# A nanobody against glucosamine-6-phosphate deaminase

A proline, its rigid ring set in a loop between an aspartate and an arginine, marks this site on bacterial glucosamine-6-phosphate deaminase. No binding was measured; all structures and outcomes here came from computational prediction.

Target sequence: MEVIIFETPEKVFDETAARIINLIQKKRNAVLGLATGRTMEGVYQRLVAAYQAGKVDFSGVTTFNLDEYLGLDPADPRSFRAYMERHLFSRVNLNPERTFIPRSRPEDVAAECRRYEALIKEKGGIDLQLLGIGRDGHIGFNEPSSSLAARTRIKTLTDETLLDNFGTLEAPRFAITLGIGTILEAREIILLAFGEKKAEAIAWMVEGPVSASCPASALQLHPVVRVIIDEAAASRLQRKDYYLWVWRHKKQAEELSFTLASSQPGDKPEDP

Starting nanobody: EVQLVESGGGLVQAGGSLRLSCVASGIIVEDYYLAWYRQPPGNERDWVATIIGGSIIYADSVKGRFTVSRDNAKNTLYLQMNSLEPEDTATYYCWDQENKIWGQGTLVTVSS

Numbering is sequential along each chain, rather than following an antibody scheme. The target's proline, P77, lay in a loop with D73, A75, D76 and R78. The site also included helical R86 and a stretch from D164 to E170. The binder's framework supplied much of the starting interface: Y37, R45 and W47 met the proline loop, while Q39 and W102 met the later stretch.

Each candidate was built from the best design so far and compared with it. Every replacement was in the binder.

## Y33->R and T50->V

In the binder's CDR1, Y33 packed against the target's R86; in CDR2, T50 rested on the target's P77. With both replaced, predicted affinity fell. V50 still met the proline, but R33 found no steady partner, perhaps repelled by R86. The binder's Y37 also lost its hydrogen bond to the target's R78.

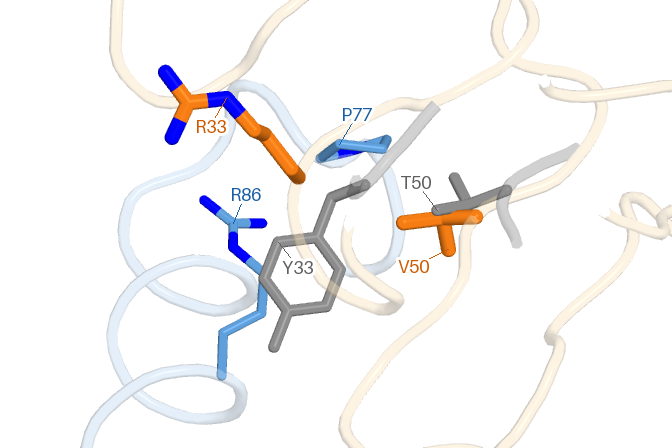
Y33->R and T50->V near the target's P77 and R86, with old side chains gray, new ones orange and target residues blue. In every panel, a dashed line is a polar contact in that particular model; some don't hold up in repeat predictions, and the text doesn't count them.

## E98->D

E98, in CDR3, had no lasting contact with the target. Shortening it raised predicted affinity, and this candidate became the best design so far. D98 formed a salt bridge with the target's R86, suggesting that the shorter side chain placed the same charge more usefully.

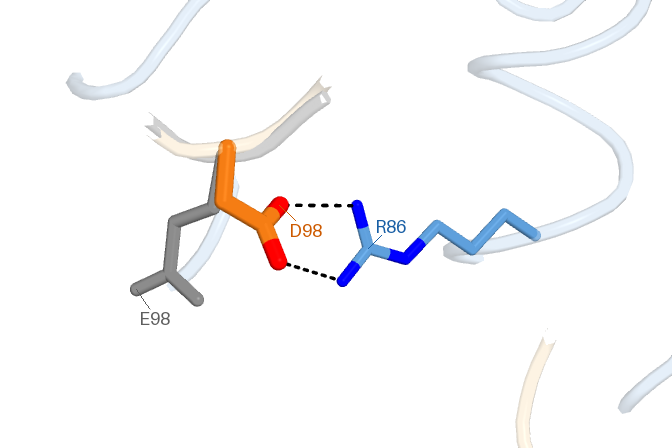
E98->D beside the target's R86.

## Q97->I and D98->Q

Q97, also in CDR3, packed on the target's P77 and hydrogen-bonded to its backbone, while D98 held the salt bridge. Predicted affinity fell sharply. I97 kept the packing, but both polar links vanished and the binder shifted. Isoleucine's side chain cannot hydrogen-bond and glutamine is uncharged, so either replacement could have contributed.

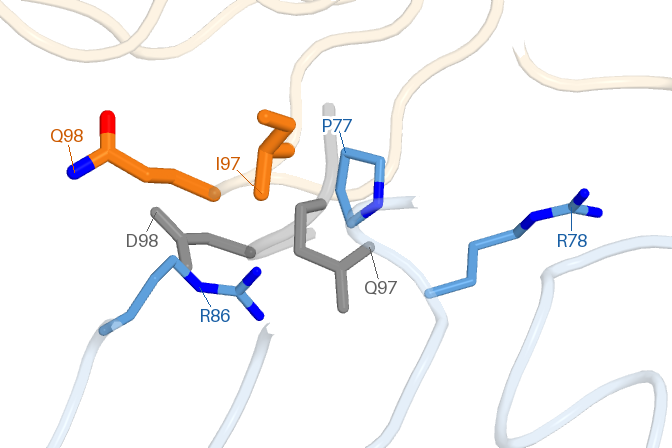
Q97->I and D98->Q with the target's P77, R78 and R86.

## Y33->P and T50->V

Y33 now lay against both P77 and R86 of the target, and T50 against P77. This pair lowered predicted affinity. V50 preserved its contact, whereas P33, probably too short, made no steady one. The binder's Q97 traded its bond to the P77 backbone for one to R86.

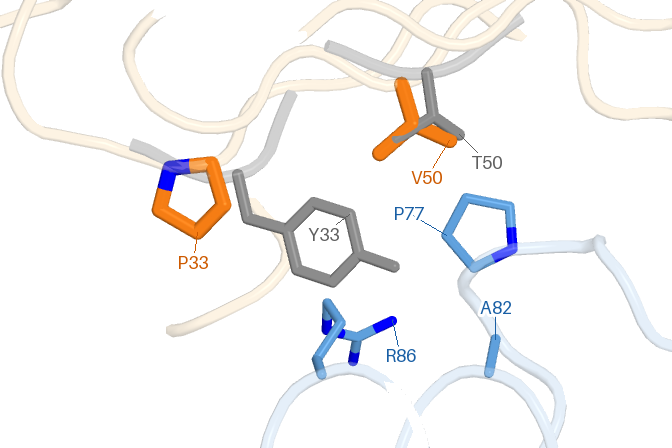
Y33->P and T50->V with the target's P77, A82 and R86.

## Y33->I

Here the tyrosine spanning the target's P77 and R86 was replaced alone. Predicted affinity fell. I33 only grazed R86, and the binder's D98 lost its salt bridge. In this setting, the ring may have helped position the arginine.

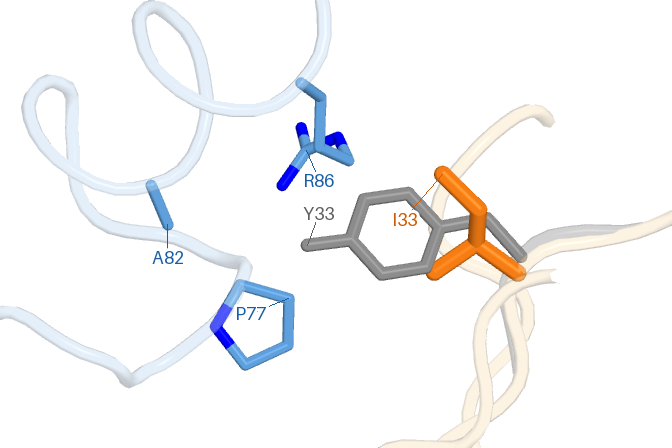
Y33->I near the target's P77, A82 and R86.

## I28->T and Y33->I

The same replacement of Y33 was joined by one at I28, a CDR1 residue without steady target contact. The fall in predicted affinity was large. T28 stayed clear of the target and I33 brushed R86, but the binder moved, losing the Q97 hydrogen bond and D98 salt bridge. The extra loss relative to Y33->I alone suggests an indirect role for I28, perhaps in shaping CDR1.

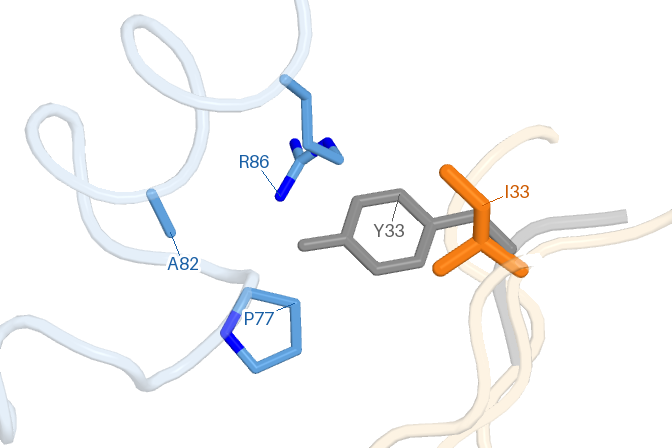
Y33->I with the target's P77, A82 and R86.

## Y33->F

This candidate removed just the hydroxyl from the ring touching the target's P77 and R86. Predicted affinity dropped. F33 kept both contacts, yet the D98 salt bridge disappeared, so the hydroxyl may have helped organize that pairing.

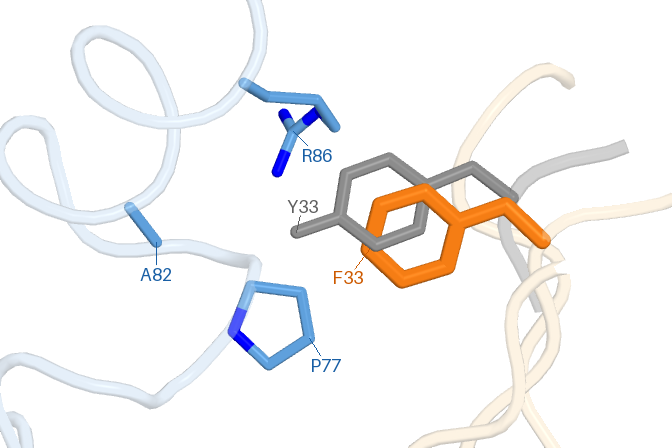
Y33->F beside the target's P77, A82 and R86.

## W95->Y and K100->N

In CDR3, W95 packed against the target's R78 and F166, and K100 against its N165. Together the replacements reduced predicted affinity. Y95 scarcely reached either partner, while N100 hydrogen-bonded to the target's D164 backbone and met F166. The new contacts apparently did not repay the lost packing.

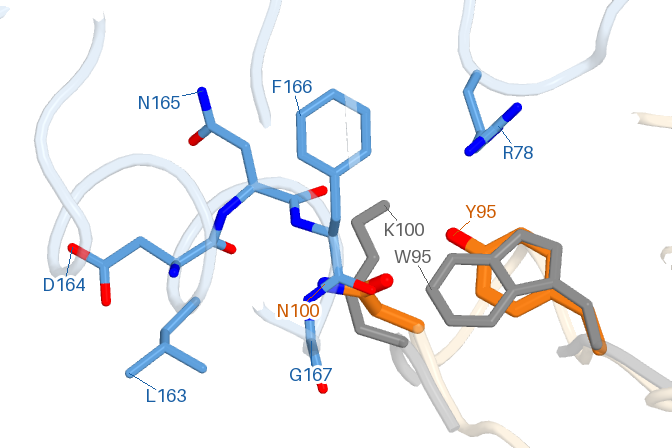
W95->Y and K100->N with the target's R78 and L163 through G167.

## Y33->E and Q97->D

Acids replaced Y33, which touched the target's P77 and R86, and Q97, which gripped P77. Predicted affinity fell steeply. Both formed salt bridges with R86, but neither held P77. The binder also lost the D98 bridge and the R45 backbone bond to the target's R78. Crowding acids around one arginine was probably a poor trade for holding the loop.

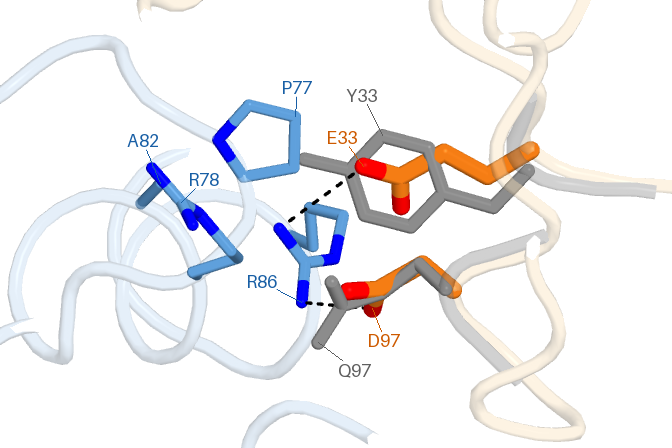
Y33->E and Q97->D with the target's P77, R78, A82 and R86.

## I52->Q and Q97->N

I52, in CDR2, leaned on the target's R86, and Q97 made its packing and backbone contacts with P77. Predicted affinity rose, and both replacements were carried forward. Q52 still packed on R86, and N97 stayed on P77 without the hydrogen bond. These contacts did not explain the gain, and neither replacement was tested alone.

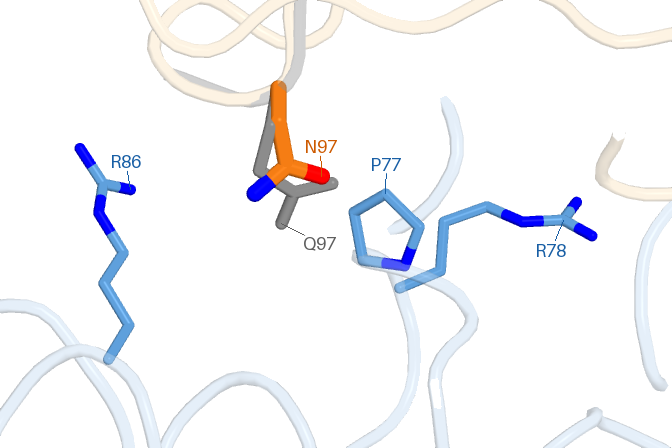
Q97->N near the target's P77, R78 and R86.

## T50->F and K100->L

T50 sat against the target's P77, while K100 lightly touched its D164, N165 and G167. Predicted affinity plunged, and no reliable binding arrangement emerged. Phenylalanine may have crowded the proline, or leucine may have suited lysine's polar surroundings poorly.

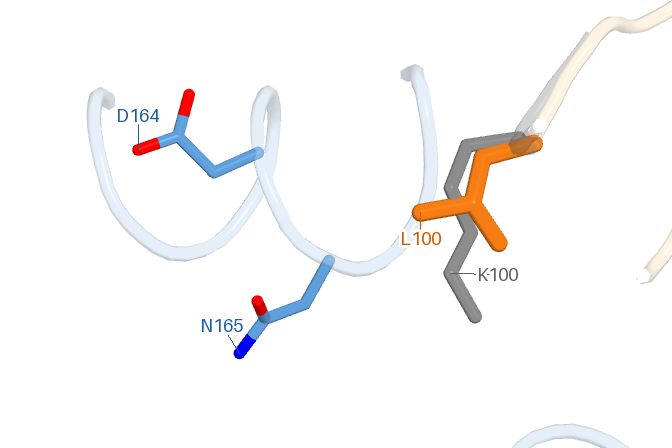
K100->L near the target's D164 and N165, with the candidate overlaid on the earlier design's pose.

## Y33->I and W95->Y

Y33 covered the target's P77 and R86, and W95 its R78 and F166. Replacing both raised predicted affinity, giving a new best design so far. I33 packed on R86 and Y95 on R78. The binder's N97 gained a hydrogen bond to the P77 backbone and K100 settled against N165, although the D98 salt bridge and Q52 contact were lost.

Each replacement had appeared in an unsuccessful candidate. Two smaller side chains, now alongside Q52 and N97, may have let the proline loop seat differently.

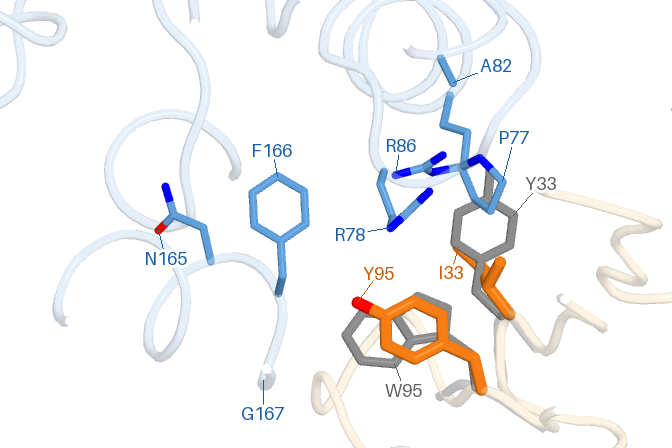
Y33->I and W95->Y with the target's P77, R78, A82, R86 and N165 through G167.

## A35->Y and K100->L

A35, in CDR1, just reached the target's P77, and K100 packed on its N165. The candidate suffered a large fall in predicted affinity and could not be placed with confidence. Tyrosine may have been too bulky beside the proline, though the loss of lysine was an equally plausible cause.

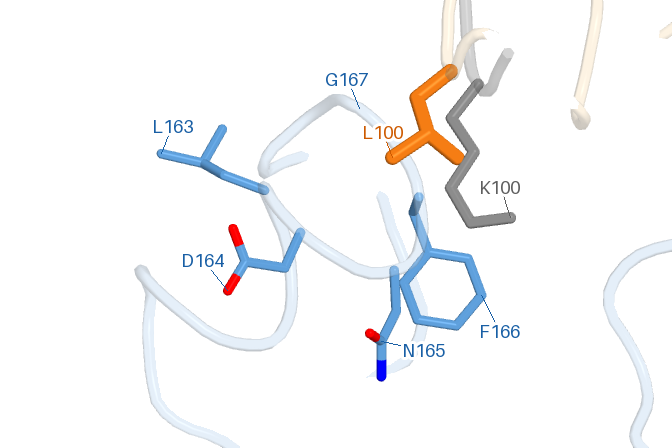
K100->L near the target's L163 through G167, superimposed on the earlier design's pose.

## D98->E

By now D98 had no steady target contact. Restoring glutamate made predicted affinity fall sharply. E98 only skimmed the target's R38, and the binder's N97 lost its bond to the P77 backbone. Aspartate's value may therefore have included shaping CDR3, beyond any salt bridge.

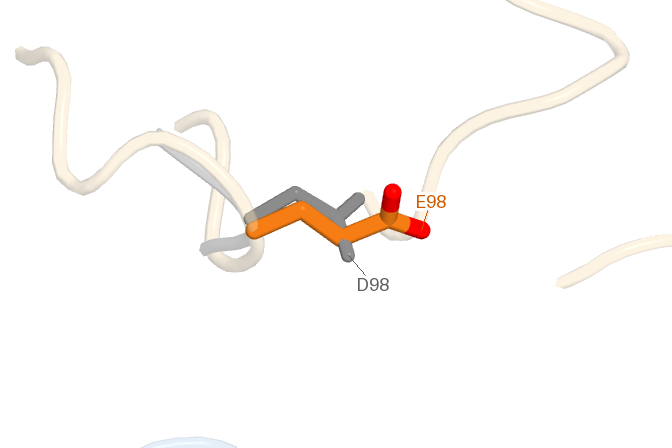
D98->E, with no target residue close enough to be drawn.

## I33->T and K100->A

I33 rested on the target's R86 and K100 on its N165. With both shortened, predicted affinity fell a long way, leaving no dependable model of the complex. Lost packing at either position could have been responsible.

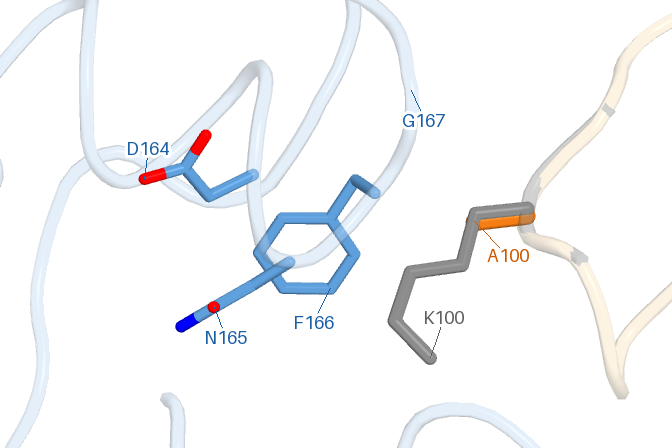
K100->A near the target's D164 through G167, laid over the earlier design's pose.

## Y95->W and N97->Q

Y95 packed on the target's R78, while N97 packed on P77 and bonded to its backbone. Returning both to their starting identities greatly lowered predicted affinity. W95 touched R78 and regained F166, and Q97 kept both P77 interactions, but the binder's T50 lost the proline. The larger pair may have fitted poorly alongside I33, though the contacts barely accounted for such a drop.

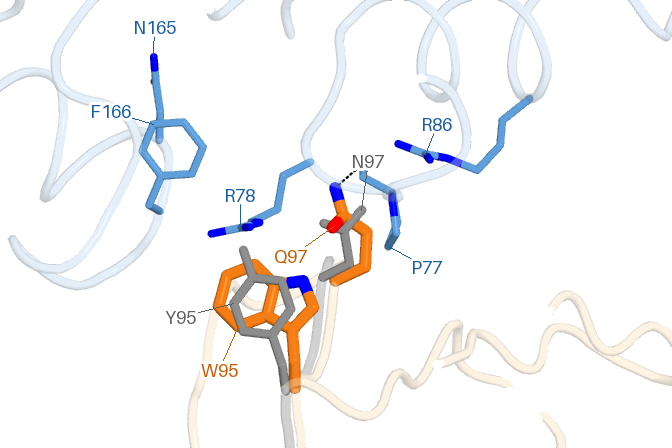
Y95->W and N97->Q with the target's P77, R78, R86, N165 and F166.

## N97->E

This replacement changed only N97, with its packing and hydrogen bond at the target's P77. Predicted affinity collapsed, and the binder had no trustworthy placement. Glutamate is longer and, when charged, cannot donate a hydrogen bond to a backbone carbonyl, which may explain the loss.

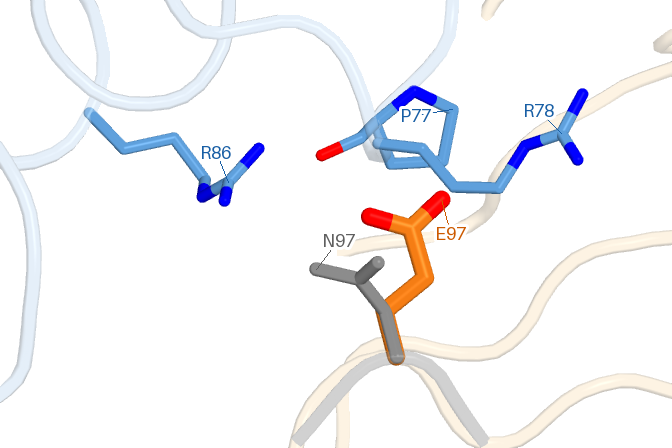
N97->E near the target's P77, R78 and R86, overlaid on the earlier design's pose.

## The final design

The best design overall carried E98->D, I52->Q, Q97->N, Y33->I and W95->Y. Its predicted affinity was far above that of the start, and its interface was modelled with confidence.

Final sequence: EVQLVESGGGLVQAGGSLRLSCVASGIIVEDYILAWYRQPPGNERDWVATIQGGSIIYADSVKGRFTVSRDNAKNTLYLQMNSLEPEDTATYYCYDNDNKIWGQGTLVTVSS

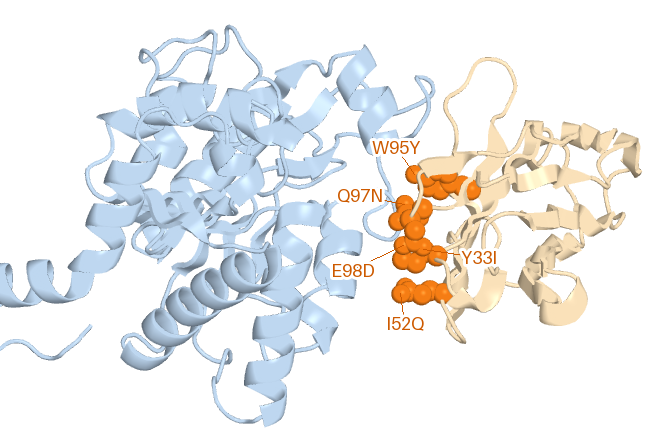
The final complex, with the target pale blue, the binder pale orange and side chains that differ from the start as orange spheres.

## What this target wants

The predictions favored a close fit around the target's proline loop. The binder's aromatic Y37 and W47 packed there, with Y37 hydrogen-bonding to D76 and R78. Small T50 and neutral, polar N97 met P77. The binder's Q39 and R45 engaged the target's E170, and W102 bonded to the F166 backbone. The framework positions were never varied, so their importance was inferred from contacts.

The binder's I33 against R86 and Y95 against R78 were favored as a pair, in a design containing Q52 and N97. Short, acidic D98 was preferred even without a salt bridge. Long, polar K100 seemed worth keeping near the target's N165, although it was never replaced alone.

The predictions argued against glutamate at binder positions 97 and 98, and against threonine at 28. Less certainly, because the replacements came in pairs, they disfavored bulky rings at 35 or 50, nonpolar residues at 100, and extra acids crowded around the target's R86.